Client: Which surface of thymidylate kinase from Enterobacterales does this minibinder cover?

The target sequence is: MAVGKVLNRKLLLNKLNASGVTAKLFSFPCYENTFFGKEIGAFLRGEFGGINDVHPKLASILYAMDRFEKRQEIVGLLTQGVTVICDRYVDSNIAHQSSKLPVSEQKEFIDWISDLEYNFNKMPIPDLTFFLNVPLDISKEMVLKKKKRSYH

The starting binder is: MTIRRRRNPETGFTIDTVLRRPGEPAPIFLEDPERSARISVLFPPAGVDAVRILDALLESAAADLLEAFEREVRQ

A model of the two together, with the target as the first chain:
């Protein structure tokens, strides 16, 4: 299910500008625009072995460094009075990578990723977080209606 | 830290919004990333009217939800 399609990014920026909020949108990973974003693409294509063969700690470093490449630009925009909106950020790294570990190890790993990105890399901490969740039963219903249309 | 949850009555989608107070940790949502969209907003030092940002986010998500629902029903 492609939940990203339920947030209209162009409409968001237009509404913010119309309301007098100067904003800039970043989307992570930067698959084509950062050194590490290209490496994330390679990782997802299996160039480092199967995705589950790479320890979540190593995978999380790739995502953290992709964001770090944009840190100076983000901080500069904030200093200029620009609101910065990130489609995926540090919490996405935490959620995706920590879920690959046993529950007993997750707290320590969450603390480690947070320390890496917020303390070592000095990424800004979000002031507002917006989390949209699509219930599984609704997601299945939407897919089934598409399949019915496809079978004339 | 203030957590607010809304449910779209037409789709059943839920939206959590968290406005973080200075010094509080970033919120963590461990739910499946494939069934969630996650937007993080960074305010400039002078601040910004959070209500304007929340309204824009909610309206932009609602617009896409309505469009996606209409497409599924019409097909």

Consultant: Mainly two target strands, T83 to D87 and D127 to N133, and the helices around them. The binder's second and third strands make backbone hydrogen bonds there, while its helix lies by the target's L12 and K15. All structures and binding effects here are computed estimates, untested by experiment. Each step mutates the incumbent, the best binder so far, and is judged against it.

Client: Start with T14->M. This second-strand threonine makes a backbone hydrogen bond with the target's N133. Is predicted binding stronger or weaker?

Consultant: Neither; about equal, so the starting design stays. Methionine keeps the bond, which presumably depends little on the side chain.

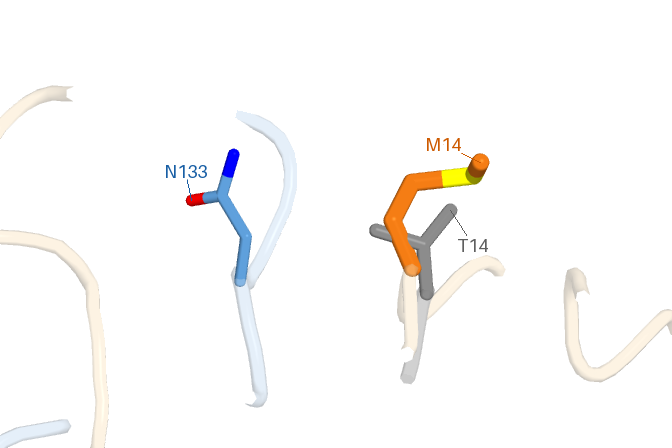
T14->M beside the target's N133, with the old side chain gray, the new one orange and target residues blue. Here and below, any dashes link polar atoms that lie close in one sampled model; some don't hold up in repeat predictions, and the text doesn't count them.

Client: On the same strand, L19 only grazes the target's D127 and L128. Would L19->N hurt the modeled grip?

Consultant: Yes, it would weaken it. Asparagine finds no lasting contact, and the binder's R20 leaves the target's I125. The contacts explain little, though asparagine generally favors strands less than leucine does.

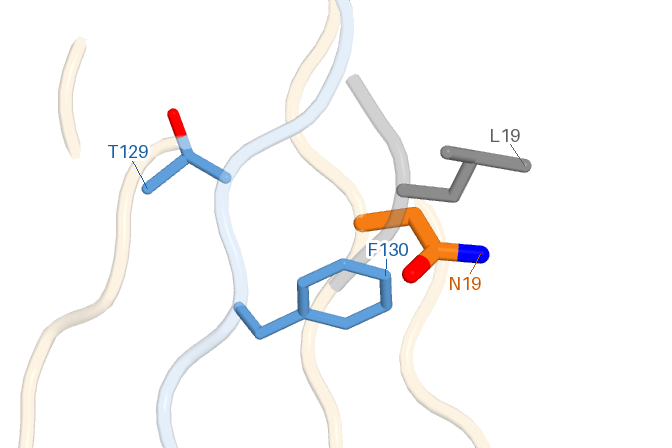
L19->N near the target's T129 and F130, with the old binder overlaid on the new pose.

Client: Next come F29->W, L42->F and S60->A. Loop residue F29 touches the target's F131, third-strand L42 nestles among its L78, V84 and Y89, and helical S60 hydrogen-bonds to its L12 backbone. Is the binder predicted to bind better?

Consultant: No, worse. W29 keeps its partner and F42 adds the target's C86 and I125, but A60 loses the hydrogen bond and the binder shifts. Extra bulk may force that move, though no single mutation can be blamed.

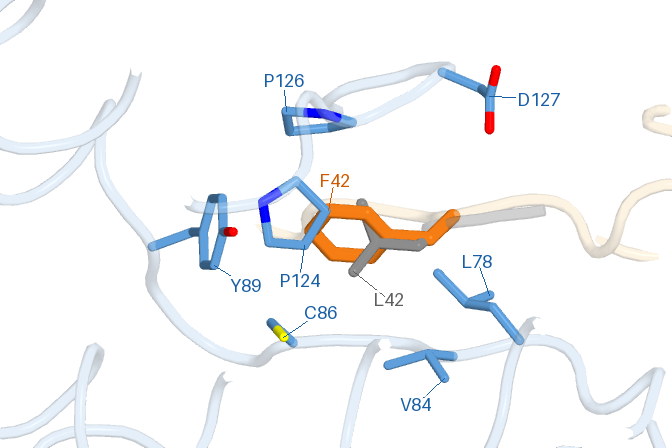
L42->F among target residues including L78, V84, C86 and Y89.

Client: What about R38->Y? This third-strand arginine forms a salt bridge with the target's D91 and touches its S92 and F131. Stronger or weaker in the prediction?

Consultant: Weaker. Tyrosine lies against the target's D91, A95, T129 and F131. A neutral ring probably suits that acidic spot less well, even though the binder's R20 picks up a bridge to D91.

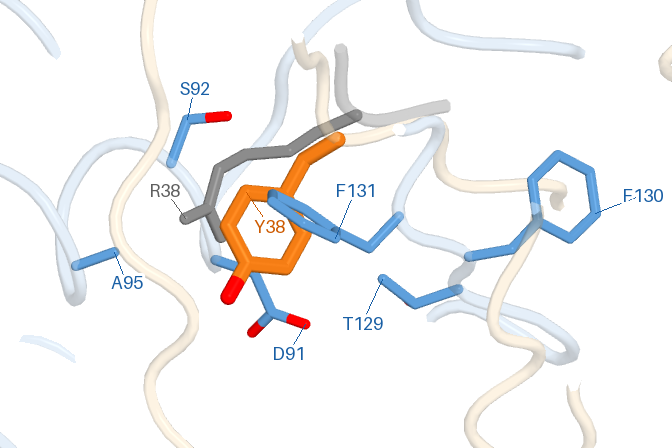
R38->Y with the target's D91, S92, A95 and F131.

Client: Take I39->A, F43->M and A61->E. Third-strand I39 touches the target's L7, D87 and F130, loop residue F43 its D127 and L128, and helical A61 its F130. Would they hurt predicted binding?

Consultant: Yes, severely. M43 keeps its contacts, but A39 retains only the target's F130, and E61 merely brushes its L132. Removing bulk and adding charge around one hydrophobic patch could both contribute.

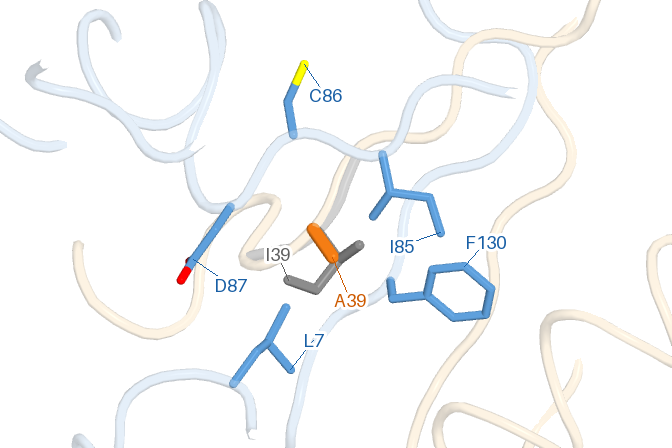
I39->A near the target's L7, D87 and F130.

Client: Now F43->M comes with S60->E and A61->L. The old residues contact the target's D127 and L128, its L12, and its F130, respectively. Does the model show better binding?

Consultant: No, worse. E60 forms a salt bridge with the target's K15, L61 reaches its L11 and K15, and M43 loses its L128. The binder shifts, and its T14 loses the backbone bond to the target's N133. Crowding at position 61 is one possible cause.

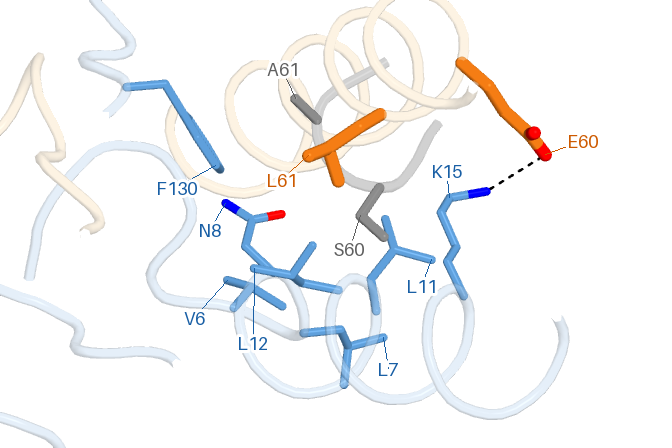
A61->L and S60->E with target residues including L11, L12, K15 and F130.

Client: In the helix, L57 rests on the target's L12 and F130. With L57->Y, should we expect stronger or weaker binding?

Consultant: Much weaker. Tyrosine hydrogen-bonds to the target's N8 backbone and touches its L12 and K15, but leaves F130 as the binder moves. The large, polar-tipped ring apparently fits poorly where leucine sat.

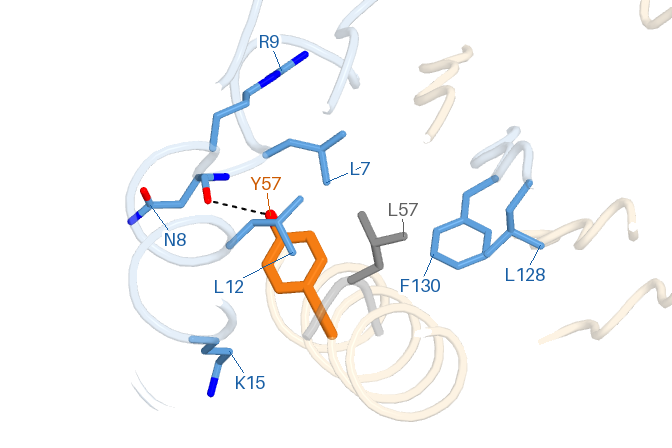
L57->Y near the target's N8, L12, K15 and F130.

Client: Consider R35->V, I39->F and E72->L. Loop residue R35 bonds to the target's V134 backbone, I39 sits by its L7 and F130, and helical E72 touches its M142 and K145. Would the predicted grip suffer?

Consultant: Yes, badly. V35 keeps only its backbone-to-backbone bond, and L72 makes glancing contact. F39 adds the target's I85 and L132, yet the binder's R20 loses its backbone pairing with the target's D127. The ring may wedge the strands apart, but its effect isn't isolated.

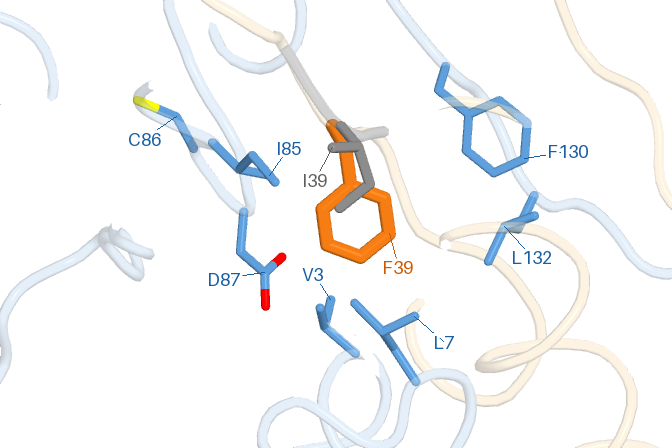
I39->F among target residues including L7, I85, F130 and L132.

Client: And S60->E alone, replacing the serine that bonds to the target's L12 backbone? Is binding predicted to improve?

Consultant: Yes, and this becomes the incumbent. Glutamate forms a salt bridge with the target's K15, while the binder's L57 settles against the target's K15 and S19. Charge pairing likely helps, which suggests the earlier setback with E60 involved its companion mutations.

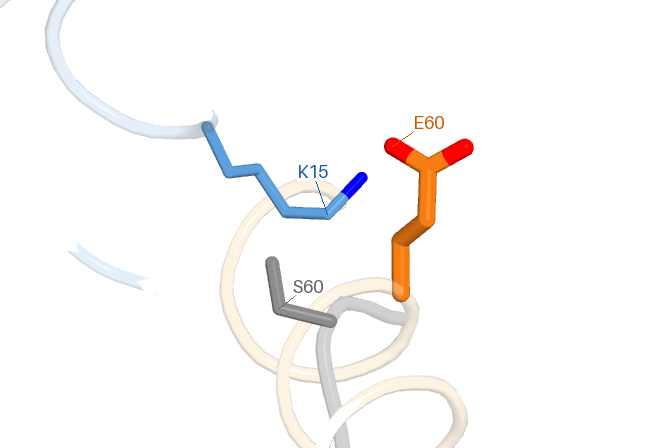
S60->E beside the target's K15, with the old binder overlaid on the new pose.

Client: On that background come F43->M, D55->P and E67->D. F43 touches the target's T83, D127 and L128, while the two helical residues have no regular partner. Stronger or weaker, by prediction?

Consultant: Stronger, so all three join E60 in the incumbent. M43 keeps the target's D127 and L128, and the binder's P45 and V48 gain the target's L78 and T79. P55 and D67 still make no lasting contact. Methionine may let the loop settle, or proline may steady the start of the helix; the credit can't be divided.

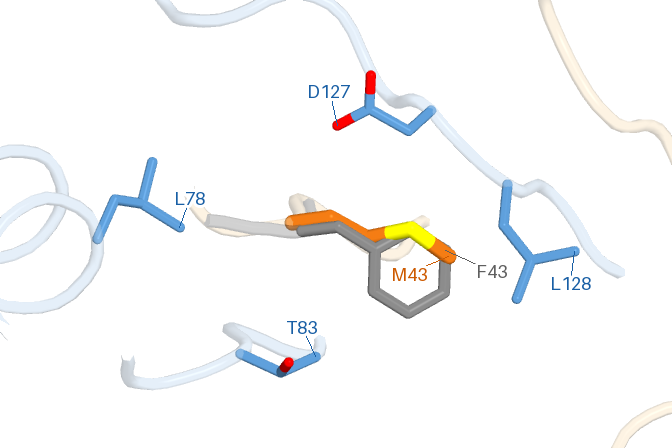
F43->M with the target's L78, T83, D127 and L128.

Client: Loop residue R52 now just skims the target's V21. Would R52->Y hurt modeled binding?

Consultant: No, it should hold steady, and the incumbent stays. Tyrosine skims the same residue, so the position probably contributes little.

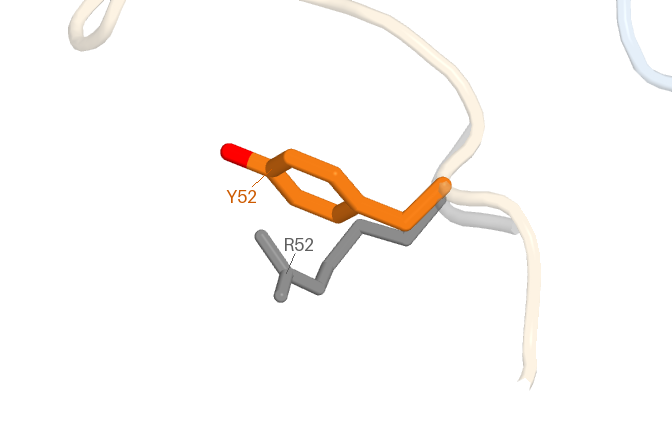
R52->Y, with no target residue close enough to be drawn.

Client: Next are V51->A, L57->V and L58->M. Loop residue V51 covers the target's G20 and V21; in the helix, L57 meets its K15, L16 and S19, and L58 its L128. Do we expect better binding?

Consultant: No, worse. M58 keeps its partner, but A51 loses contact and V57 hardly reaches the target's K15 and S19. The shorter side chains plausibly leave that helix underpacked.

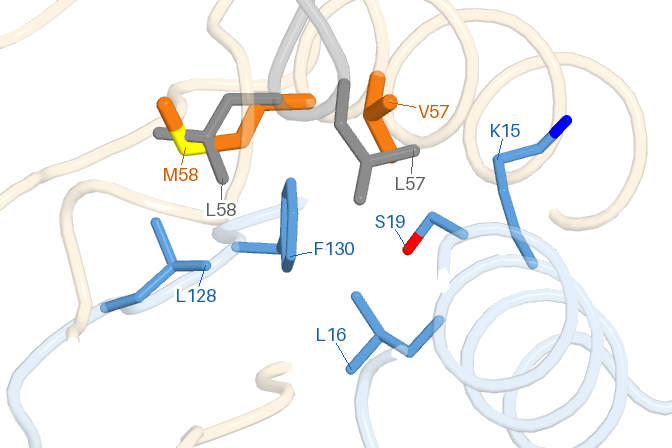
L57->V and L58->M near the target's K15, L16, S19 and L128.

Client: Loop residue P33 lies against the target's A95 and H96. Does P33->L come out stronger or weaker in predicted binding?

Consultant: Weaker. Leucine trades the target's A95 for S92, and the binder's distant P45 and V48 lose their contacts with the target's L78 and T79. Proline's rigidity may help hold the loop in a useful shape.

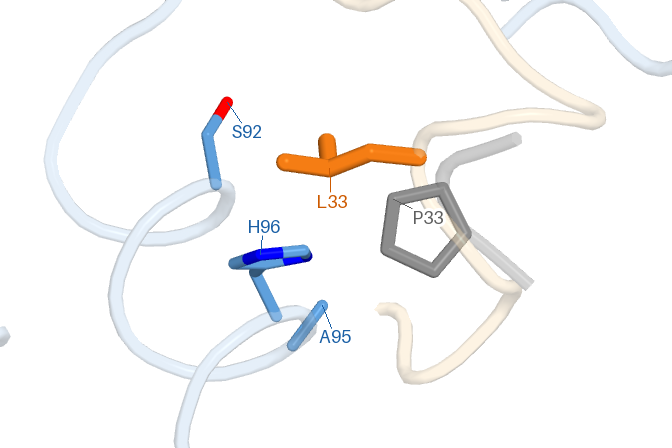
P33->L beside the target's S92, A95 and H96.

Client: Then R20->N, R38->E and F69->Y. Second-strand R20 bridges to the target's D127, R38 to its D91, and helical F69 lies among its V3, L7 and L132 to V134. Would the computed grip be harmed?

Consultant: Yes, greatly. N20 keeps only backbone pairing, and Y69 only the target's L132. E38 gains hydrogen bonds to the target's Y89 and S92 but puts negative charge beside its D91. Lost bridges, repulsion and reduced packing could all contribute.

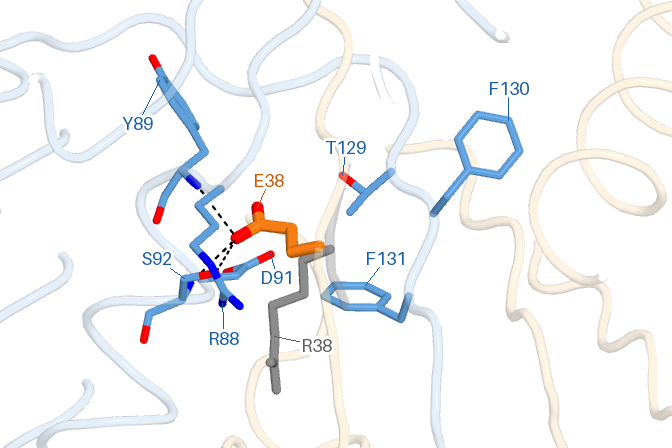
R38->E with target residues including Y89, D91 and S92.

Client: How about A26->K, A50->M and D64->L? The loop alanines touch the target's Y118 and G81, respectively, and helical D64 touches its L11 and bridges to its K15. Is predicted binding better?

Consultant: No, worse. K26 adds the target's I125 and M50 moves to its V21, but L64 cannot pair with K15's charge. The binder's R20 also loses its bridge to the target's D127. Those lost charge pairs may outweigh the new packing.

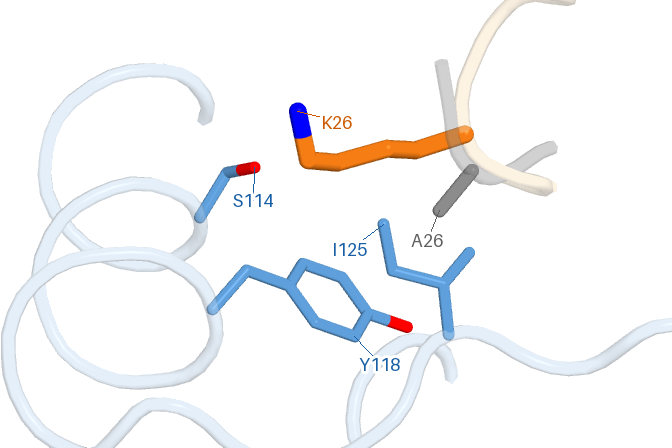
A26->K near the target's S114, Y118 and I125.

Client: Take R20->E, F29->P and I39->V. R20 bridges to the target's D127, F29 covers its T129 and F131, and I39 rests on its F130. Stronger or weaker in the model?

Consultant: Far weaker. E20 brings an acid to the target's D127, P29 only brushes its A95, and V39 keeps the backbone bond to F130 without the packing. Each is a credible cause, and none is isolated.

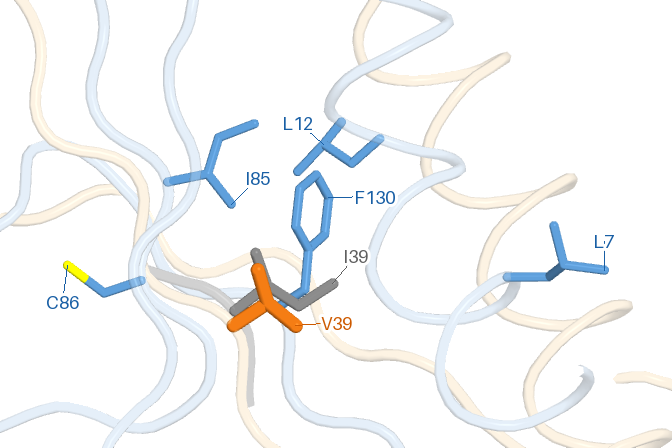
I39->V near target residues including L7, I85 and F130.

Client: In the strands, consider D16->E, L19->A and S40->I. D16 pairs with the target's F131 backbone, L19 touches its L128, and S40 pairs with its C86 beside Y89 and P126. Would they hurt expected binding?

Consultant: No, it should stay about level, so the incumbent remains. Both backbone pairings survive. A19 largely loses contact, while I40 adds packing on the target's C86 and T129, so gains and losses may cancel.

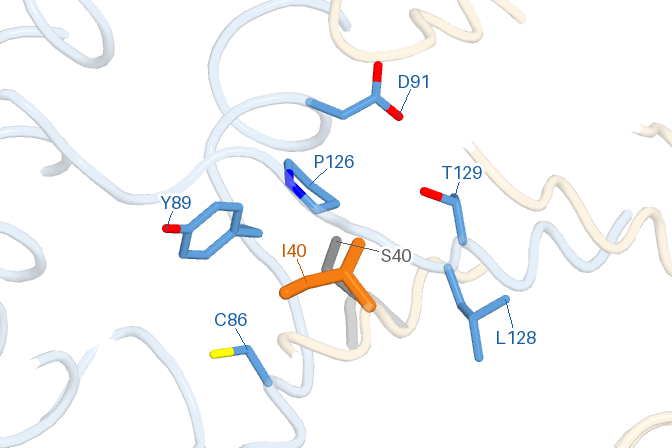
S40->I among target residues including C86, Y89, P126 and T129.

Client: R38 bonds to the target's R88 backbone, bridges to its D91 and touches its F131. Does R38->K give better predicted binding?

Consultant: No, about the same, and arginine stays. Lysine touches the target's D91 and F131 without a steady salt bridge or the backbone bond. Given the tyrosine and glutamate results, positive charge nearby may matter more than an exact bridge.

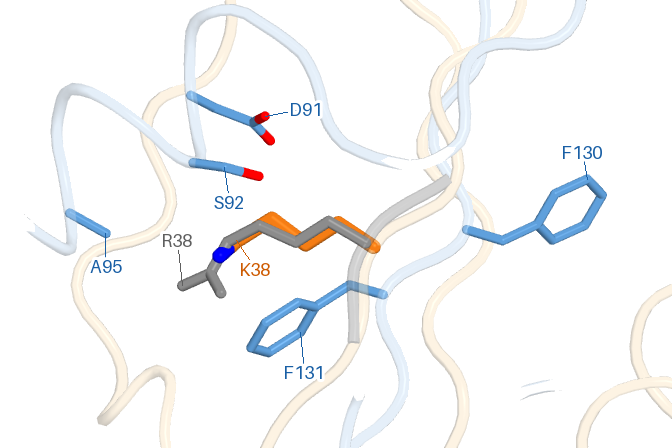
R38->K with target residues including D91 and F131.

Client: In the helix, E72 now touches the target's V6. Is E72->N predicted to be stronger or weaker?

Consultant: Neither; about equal, and it isn't kept. Asparagine only grazes the target's L7 and N8, suggesting that this contact near the binder's end matters little.

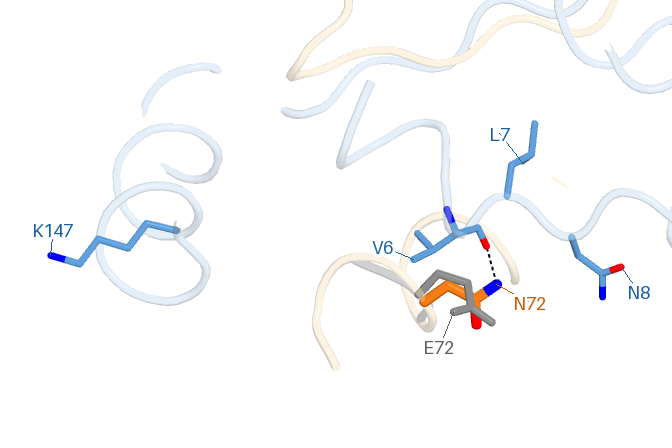
E72->N near the target's V6, L7 and N8.

Client: Which design is best overall?

Consultant: The one carrying F43->M, D55->P, S60->E and E67->D. It is predicted to bind far better than the start, with a confidently modeled interface.

Its sequence is: MTIRRRRNPETGFTIDTVLRRPGEPAPIFLEDPERSARISVLMPPAGVDAVRILPALLEEAAADLLDAFEREVRQ

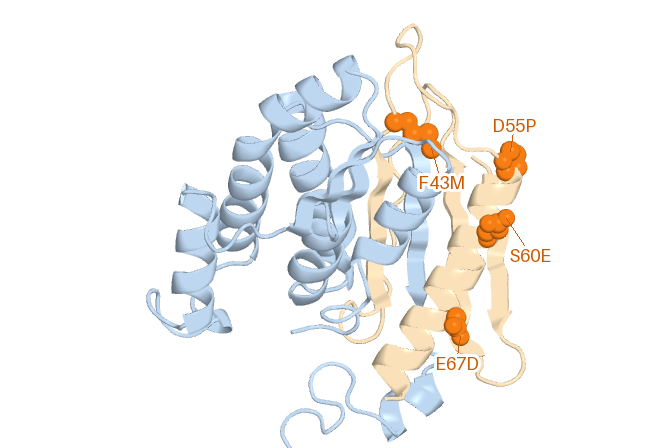
The final complex, with the target pale blue, the binder pale orange and the side chains that differ from the start as orange spheres.

Client: So what does this target want from a binder?

Consultant: The predictions favor two binder strands, around positions 14 to 20 and 37 to 42, whose backbones pair with the target's D127 to N133 and V84 to R88. They favor matching charges too: binder R20 by the target's D127, arginine or lysine at 38 by its D91, and binder E60 and D64 by its K15. Of those, E60 has the clearest evidence of a gain.

For packing, the preferred binder keeps moderately sized hydrophobic residues, with I39 on the target's F130, L42 near its L78 and Y89, and L57 against its K15, L16 and S19. It also keeps P33 and A61, and aromatic F29 and F69. Binder positions 14, 52 and 72 tolerate the replacements tried.

The predictions argue against tyrosine at binder positions 38 or 57, asparagine at 19 and leucine at 33. With less certainty, since these mutations come in groups, they also disfavor acids facing the target's D91 or D127, resizing the binder's I39 and enlarging its A61.